User: The target is lactoylglutathione lyase from Eubacteriales, and the binder is a nanobody. Residues are numbered sequentially along each chain, not by an antibody scheme.
Target sequence: MRFSWCTLLVKDMDESLRFYQDVLGLEVDSRFSAMPGLEIAFLKTGETQLELVKNAGSQSVAAGDAVSWGFQVDSLDDALAMIREKDIPIYSGPFIDPTVKYFFIQDPNGLKIQLKQIIESPPSPPIKV
Starting nanobody sequence: EVQLVESGGGLVQPGGSLRLSCAASGRTGSISILGWFRQAPGQEREFVALIFINLDKTDYSDSAKGRFTISRDNAKNTVYLQMNSLKPEDTGVYFCAADATGRNHRTYWGQGTQVTVSS

A model of the two together, with the target as the first chain:
């Protein structure tokens, strides 16, 4: 089996696409109108795809708190600065471990997003004189 | 390709009930969204009820909520719309719709079934 896609109902397609493109840097693979009032977009996330679905007739979406999506960043400090500049509330963190730093935000639909930097251990100390 | 055939329309009195059926055939394995739309004379088609297959979730318009129920029978490739407490404003042609995923997205429509609610 392969993890091929995940699907999220969104409150507003443009708002969600701005978040996933501008904040998370994801590329839109396709966007199209399906049935009247129904819009679908696919974003690339490496080997998988993120499917966003907007139904104009829907009044609300609830992502719940039992799911989060994780994205790796090169620098957590840079990610924090960017998130604060864009006025995006921090959901929780930052959390700092010897091997990782991370924090959580929410997407426009209330889905938890983890941004994580992996910190590699330093090399062994050089041989002493 | 997908073919959709609706049935179960008719004339009912206000407060009555009808059950619409939509039989799907062809390449139904690619269908990710199923639904019912309706069209009154001189109006555009409006959303009534949807099933999002990849989420196993249903959604209803405000006018349908609490009165109508969408469901499916996977063994028969059939989607249903149970309509209760019907009102004259529910009158129209009801269309089954399916959205199939793929390189070229495609929406399929049935021919429609007439529902008339009048005394």
């Amino acid at each position: 089996m392969r993890f091929s896609w995940c699907t999220l109902l969104v409150k507003d397609m443009d708002e969600s696409l701005r978040f996933y493109q501008d904040v998370l840097g994801l590329e839109v693979d396709s966007r199209f109108s399906a049935m009247p009032g129904l819009e679908i977009a696919f974003l690339k996330t490496g080997e998988t795809q993120l499917e966003l679905v907007k139904n104009a007739g829907s009044q609300s979406v609830a992502a719940g708190d039992a799911v989060s999506w994780g994205f790796q960043v090169d620098s957590l400090d840079d990610a924090l600065a960017m998130i604060r500049e864009k006025d995006i509330p921090i959901y929780s963190g930052p959390f700092i471990d010897p091997t990782v730093k991370y924090f959580f935000i929410q997407d426009p639909n209330g889905l938890k997003i983890q941004l994580k930097q992996i910190i590699e251990s330093p090399p062994s100390p050089p041989i002493k004189v | 390709e997908v073919q959709l055939v609706e049935s179960g329309g008719g004339l009912v009195q206000p407060g009555g009930s009808l059950r619409l059926s939509c039989a799907a055939s062809g390449r139904t394995g690619s269908i990710s969204i199923l639904g019912w739309f309706r069209q009154a004379p001189g109006q555009e088609r409006e959303f009534v009820a949807l099933i999002f297959i990849n989420l196993d979730k249903t959604d209803y318009s405000d006018s349908a909520k609490g009165r109508f129920t969408i469901s499916r029978d996977n063994a028969k490739n059939t989607v249903y719309l149970q309509m209760n407490s019907l009102k004259p404003e529910d009158t129209g042609v009801y269309f089954c719709a399916a959205d199939a995923t793929g390189r070229n997205h495609r929406t399929y429509w049935g021919q429609g079934t007439q529902v008339t609610v009048s005394s």
The structures are models, and every effect on binding discussed here comes from a computed interface score, not from a laboratory measurement. Step 1 makes two substitutions in the nanobody, K57F and H105I. What do they replace, and what follows?

Advisor: K57, in CDR2, packs against the target's L9. H105, in CDR3, sits against the target's F32 and A34. Together the substitutions are predicted to be deleterious, so the parent sequence stays as it was. The model gives no trustworthy placement for the variant, so its new contacts can't be read. One possible factor is that isoleucine lacks the polarity of histidine, but the pair doesn't show which change matters.

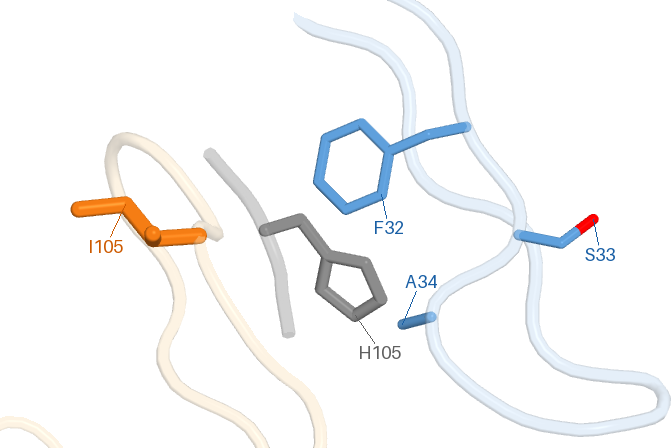
Close-up of H105I beside target residues F32, S33 and A34, with the old side chain gray, the new one orange and the target's residues blue. Throughout, dashed lines are the polar contacts of just the one model drawn; the text counts only contacts that most of the models share.

User: Step 2 tries L55R with T107P. What were those residues doing?

Advisor: L55 of CDR2 lies against the target's T7 and L9, while T107 of CDR3 packs on M35. With both replaced, the variant is predicted to bind worse, and the parent sequence is kept. Again the modelled pose is too uncertain to list contacts. Arginine would bring a positive charge towards apolar L9, a plausible cost, though proline at 107 could contribute as well.

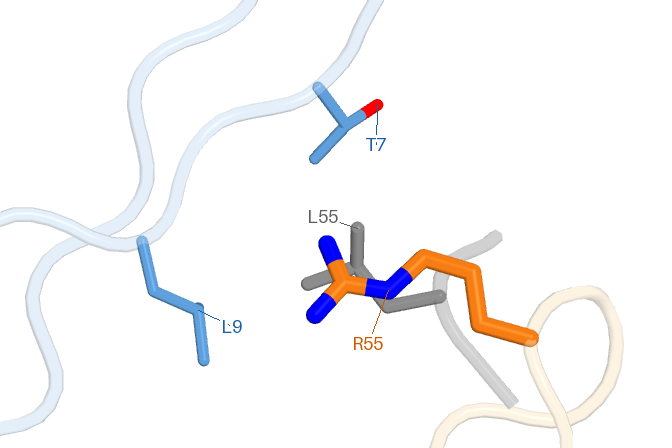
Close-up of L55R, laid onto the earlier design's pose, near target residues T7 and L9.

User: Step 3 combines I33T in CDR1 with K57V in CDR2. How does that pair do?

Advisor: I33 packs on the target's M35 and L38, and K57 again covers L9. Computed binding goes down, and neither substitution is carried forward. No dependable arrangement emerges for T33 or V57. Valine is shorter than lysine and has no charge, which may leave L9 less well served, but the effect of I33T can't be separated from it here.

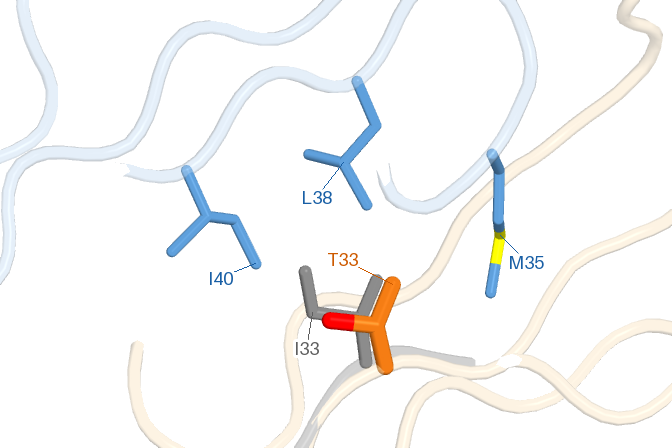
Close-up of I33T near target residues M35, L38 and I40.

User: In step 4, H105I returns, this time with F52M. What does F52 touch?

Advisor: F52, in CDR2, has a broad footprint on the target: L9, L38, V53 and N55. H105 still packs on F32 and A34. The modelled interface deteriorates, so the parent sequence is unchanged. The variant's contacts can't be assigned with confidence. Loss of histidine's polarity is a possible thread linking this step to step 1, but F52M could equally be responsible.

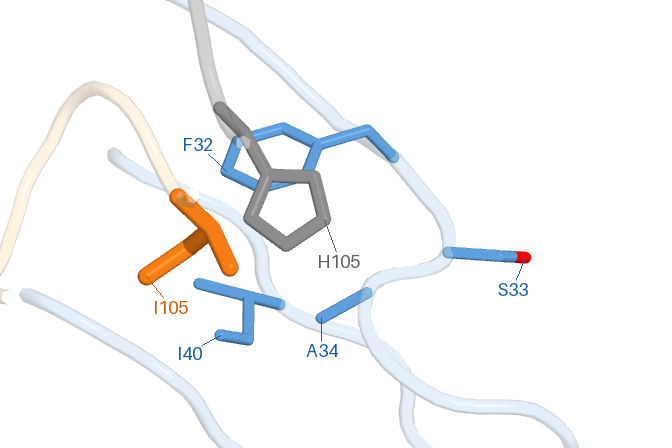
Close-up of H105I near target residues F32, S33, A34 and I40.

User: Step 5 looks gentler: I33V and L55I, each swapping one apolar residue for another. Does the interface tolerate it?

Advisor: I33 contacts the target's M35 and L38, and L55 contacts T7 and L9. Despite the mild chemistry, predicted affinity decreases, and both original residues stay. The model doesn't settle on a reliable pose, so the contacts offer no explanation. Shape may matter at these positions, but that is only a guess.

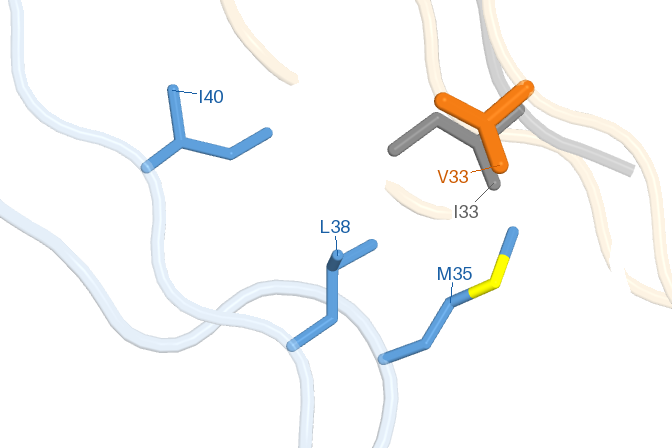
Close-up of I33V near target residues M35, L38 and I40.

User: Step 6 makes F52L and T58I, both in CDR2. What changes?

Advisor: F52 covers L9, L38, V53 and N55 on the target, whereas T58 has no steady target contact. The pair is predicted to be neutral, and the parent sequence is retained. L52 keeps only light contact with L9 and N55, and I58 still touches nothing steadily. Elsewhere, the nanobody's F47 gains packing on A56, while D59 loses a hydrogen bond to S58. Leucine remains apolar, which may help explain why the smaller footprint costs so little.

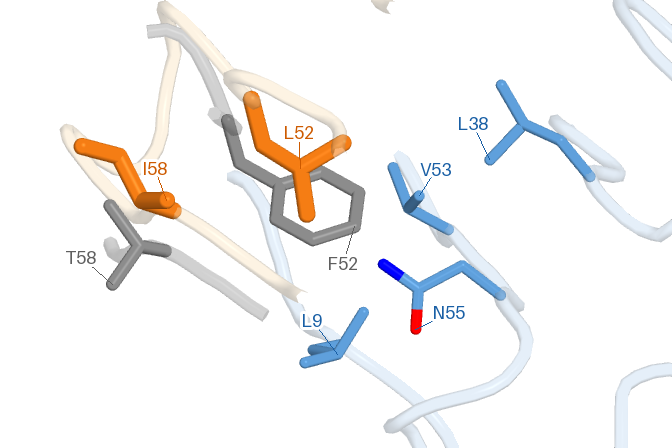
Close-up of F52L and T58I near target residues L9, L38, V53 and N55.

User: Step 7 changes charge at two places: L50R in CDR2 and D99Y in CDR3. What do the old residues do?

Advisor: L50 packs on the target's N55, and D99 makes only slight contact with A34, M35 and I40. The double substitution is predicted to be beneficial, so both changes enter the parent sequence. R50 now hydrogen-bonds to the backbone of P36 and G37 and to N55, and packs on L38. Y99 packs on F32, A34 and I40 and hydrogen-bonds to E51, which T101 also reaches. Some packing by I33, F47 and F52 is lost. A likely reason is that tyrosine offers both an aromatic surface and a hydroxyl where aspartate offered a negative charge, although R50 may deserve part of the credit.

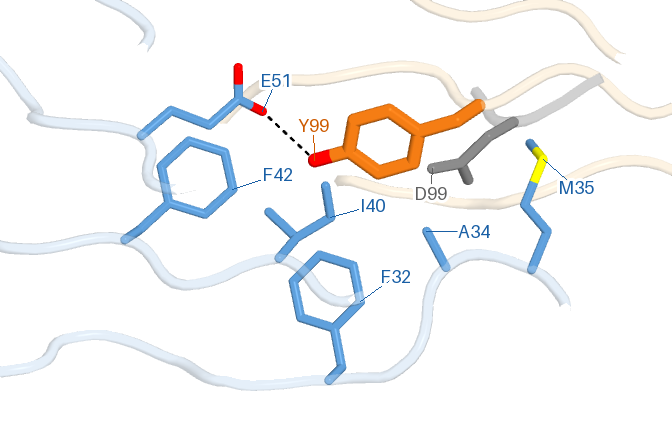
Close-up of D99Y near target residues F32, A34, M35, I40, F42 and E51.

User: With R50 and Y99 in place, step 8 tests F52S and T101N. What is at stake?

Advisor: In this parent sequence, F52 packs on L9, L38 and N55, and T101 hydrogen-bonds to the target's E51. The modelled interface gets worse with both replaced, so neither is kept. Where S52 and N101 would sit is unclear. Serine is small and polar, so it probably covers L9 and L38 poorly, but T101N may also contribute.

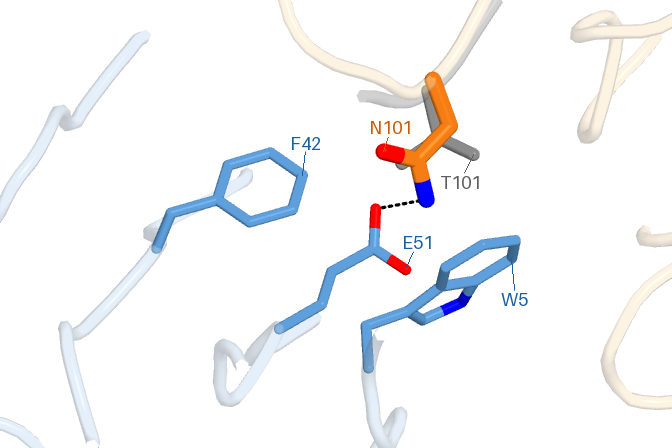
Close-up of T101N near target residues W5, F42 and E51.

User: Step 9 brings I33L and D59Q. Both look fairly conservative.

Advisor: I33 now packs on the target's L38, and D59, in CDR2, hydrogen-bonds to N55. Even so, the pair is predicted to be strongly deleterious, and the parent sequence stands. The new side chains have no confident placement. Glutamine is longer than aspartate and may fit less well beside N55, but I33L could be just as much to blame.

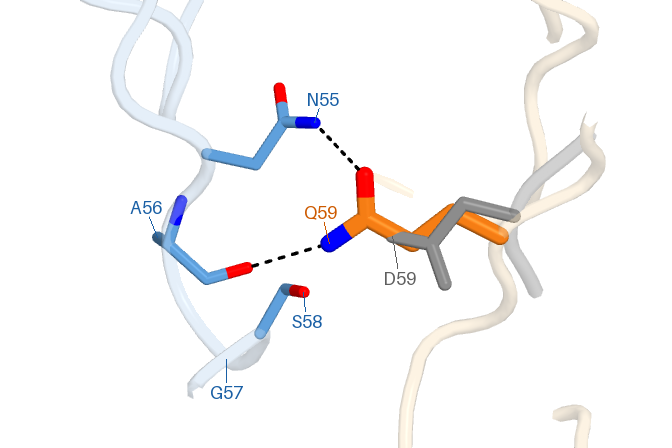
Close-up of D59Q near target residues N55, A56, G57 and S58.

User: Step 10 pairs two substitutions seen before in other company, I33T and F52L.

Advisor: The residues they replace pack on L38 (I33) and on L9, L38 and N55 (F52). Computed binding is essentially unchanged, so the parent sequence carries on without them. T33 packs on M35 and L38, while L52 keeps only N55. D59 gains a hydrogen bond to the backbone of G57, and T107 loses its packing on M35. These gains and losses may roughly cancel.

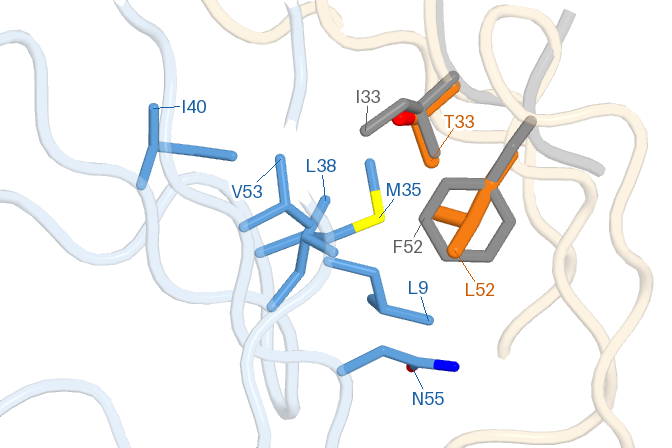
Close-up of I33T and F52L near target residues L9, M35, L38, I40, V53 and N55.

User: Step 11 is F52M with T107Y. What does T107 do now?

Advisor: T107 hydrogen-bonds to the backbone of the target's A34 and packs on A34 and M35. F52 still lies over L9, L38 and N55. Predicted affinity decreases sharply, and both substitutions are dropped. The variant can't be placed reliably. Tyrosine is much bulkier than threonine, so crowding at 107 is a reasonable suspicion, though not one this pair can isolate.

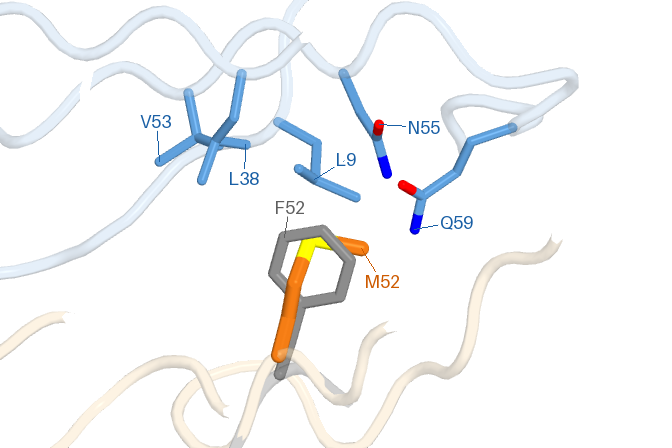
Close-up of F52M near target residues L9, L38, V53, N55 and Q59.

User: Step 12 replaces D59 and Y99 with smaller residues: D59G and Y99T.

Advisor: D59 supplies the hydrogen bond to N55. Y99 packs on F32, A34 and I40 and hydrogen-bonds to E51. The combination is predicted to bind far worse, leaving the parent sequence as it was. No new contacts can be trusted. Glycine has no side chain to offer N55 and threonine has no aromatic ring, so either loss, or both, could weigh heavily.

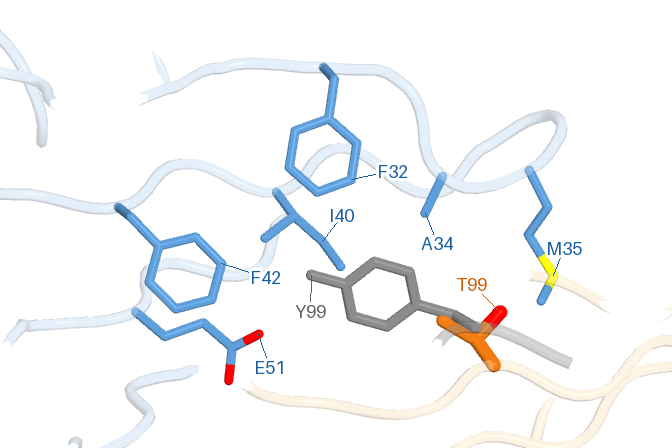
Close-up of Y99T near target residues F32, A34, M35, I40, F42 and E51.

User: Step 13 tries lysine at the same CDR3 position, Y99K, together with A98I.

Advisor: A98 only grazes the target's M35, while Y99 has the packing and the E51 hydrogen bond just described. The outcome is a large predicted loss of binding, and neither change is carried forward. The model is unsure of the resulting pose. Lysine lacks the aromatic surface that tyrosine presents to F32, a likely handicap, but the added bulk of I98 may matter too.

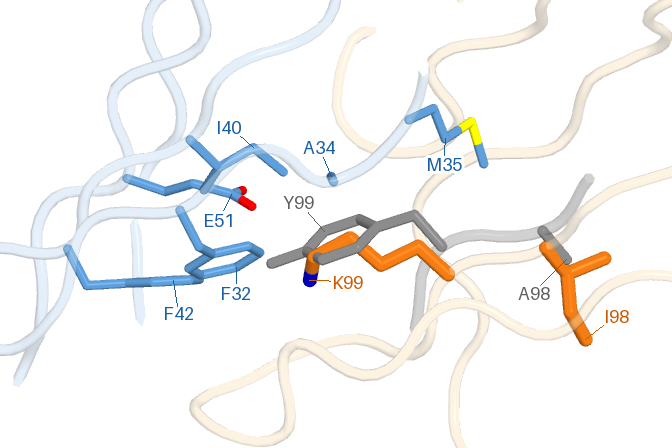
Close-up of Y99K and A98I near target residues F32, A34, M35, I40, F42 and E51.

User: Step 14 makes L55F in CDR2 and T101S in CDR3. What do they start from?

Advisor: L55 packs on the target's L9, and T101 hydrogen-bonds to E51. Together the substitutions are predicted to be highly beneficial, and both join the parent sequence. F55 packs on T7 as well as L9. S101 keeps the hydrogen bond to E51 and adds packing on W5, while T107 loses M35. Phenylalanine's larger apolar surface probably suits L9, but the gain belongs to the pair.

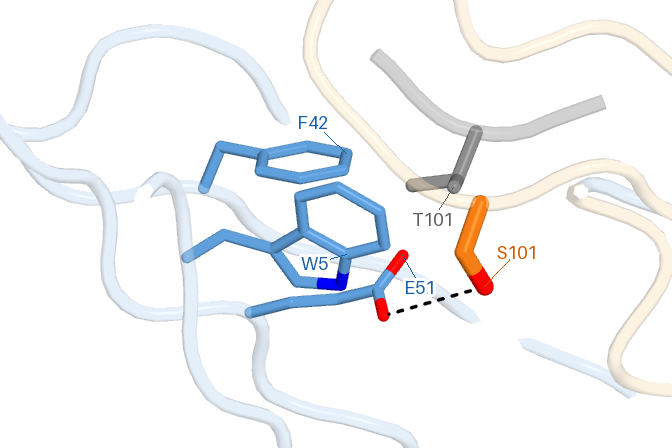
Close-up of T101S near target residues W5, F42 and E51.

User: Step 15 pairs I33T with T107A. How does the new parent sequence take it?

Advisor: I33 packs on L38, while T107 packs on A34 and hydrogen-bonds to its backbone. The variant is predicted to bind worse, so the parent sequence remains. T33 still packs on L38, but A107 makes only faint contact with A34. Alanine has no hydroxyl to replace the lost hydrogen bond, which is the likelier explanation.

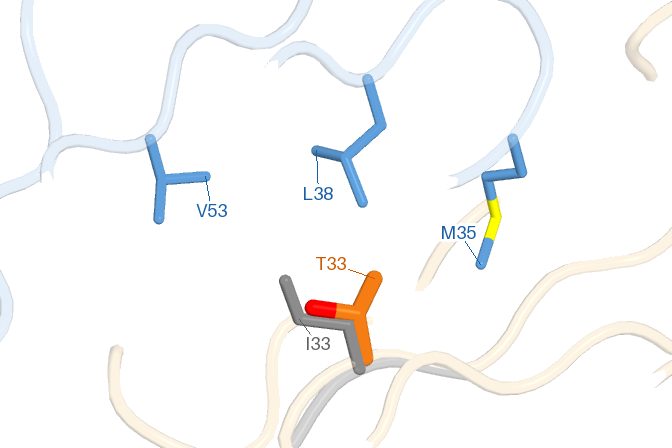
Close-up of I33T near target residues M35, L38 and V53.

User: Step 16 keeps T107A but reverses an earlier change, with R50L.

Advisor: R50 hydrogen-bonds to N55 and to the backbone of P36 and G37, and packs on L38. T107 has the same A34 contacts as before. The modelled interface deteriorates, and both substitutions are rejected. L50 retains only packing on N55, and A107 lightly touches A34 and M35. W109 gains packing on M35. Leucine can't form arginine's side-chain hydrogen bonds, a probable cost on top of whatever T107A contributes.

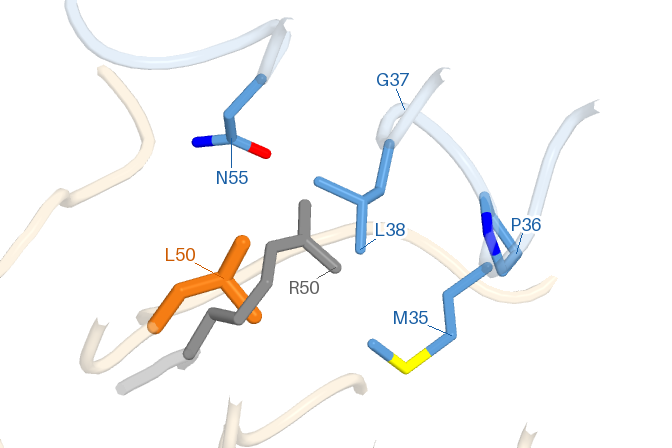
Close-up of R50L near target residues M35, P36, G37, L38 and N55.

User: Step 17 makes D59N and H105R. What might that do?

Advisor: D59 hydrogen-bonds to N55, and H105 packs on F32 and F42. The pair is predicted to be neutral, so the parent sequence is not updated. N59 keeps the N55 hydrogen bond. R105 retains its packing and adds a salt bridge with D29 and hydrogen bonds to S30 and Q49, and T107 regains M35. The extra contacts bring no net computed gain, perhaps because holding a long, charged side chain in place has its own cost.

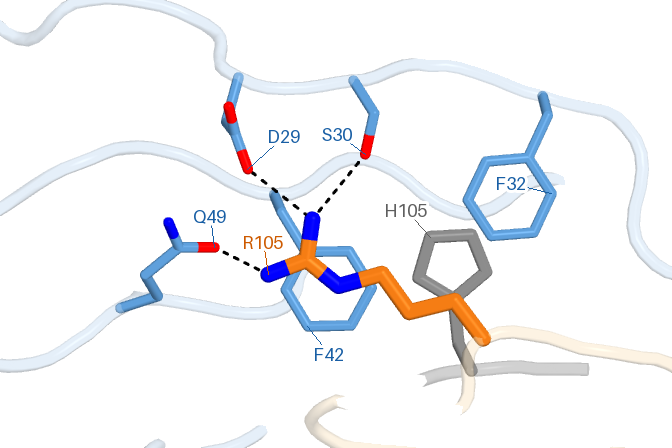
Close-up of H105R near target residues D29, S30, F32, F42 and Q49.

User: Step 18 makes L34V in CDR1 and A100V in CDR3. Do those positions touch the target?

Advisor: Neither L34 nor A100 has a steady target contact. Nevertheless, computed binding goes up, and both substitutions are carried forward. V34 and V100 still don't touch the target steadily. The one gain is a hydrogen bond from R103 to the backbone of E47. Direct contacts therefore don't explain the result; the valines may act through the nanobody's own packing.

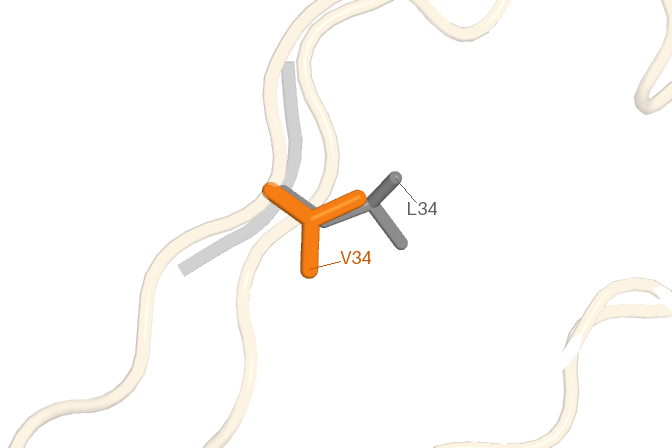
Close-up of L34V, with no target residue close enough to be drawn.

User: Which design is the best overall?

Advisor: It is the parent sequence after step 18, carrying L34V, L50R, L55F, D99Y, A100V and T101S. It is predicted to bind far better than the starting sequence, with moderate confidence in its modelled interface.
Best design sequence: EVQLVESGGGLVQPGGSLRLSCAASGRTGSISIVGWFRQAPGQEREFVARIFINFDKTDYSDSAKGRFTISRDNAKNTVYLQMNSLKPEDTGVYFCAAYVSGRNHRTYWGQGTQVTVSS

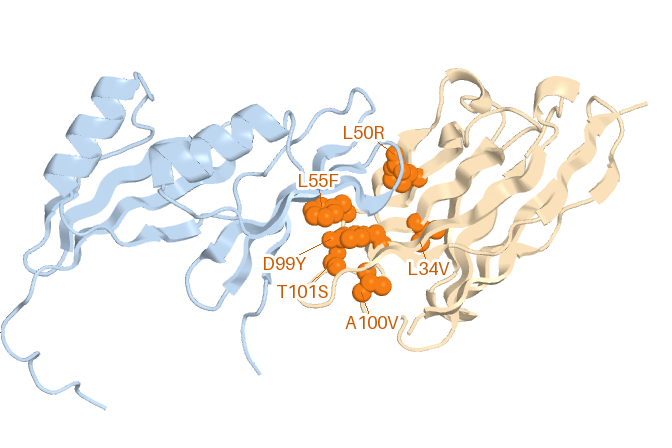
The whole final complex, with the target pale blue, the nanobody pale orange, and the side chains that differ from the start shown as orange spheres.

User: So what does this target want from a binder?

Advisor: The predictions favor apolar cover over L9 and L38, combined with polar groups that reach N55, E51 and exposed backbone. At 55, a large apolar side chain looks best: phenylalanine came with the strongest gain, while arginine and isoleucine appeared only in losing pairs. At 52, phenylalanine or leucine seems acceptable; methionine and serine fared worse in company.

Position 99 favors tyrosine, which joins an aromatic face for F32 to a hydrogen bond with E51. Threonine and lysine there both came with large losses. Position 101 favors a small hydroxyl residue, and serine adds contact with W5. Arginine at 50 suits N55 and the backbone of P36 and G37.

At 59, aspartate or asparagine can serve N55, while glycine and glutamine are risky. Threonine at 107 is worth keeping, since proline, tyrosine and alanine all sat in losing pairs. At 105, a polar residue such as histidine or arginine seems safer than isoleucine. Lysine at 57 is also best left alone. Isoleucine at 33 is the cautious choice, as threonine's results were mixed and valine and leucine appeared only in losing pairs.

Most of these lessons come from paired substitutions, so they are leads rather than isolated effects. The gain with the valines at 34 and 100 is a reminder that residues away from the target can matter too.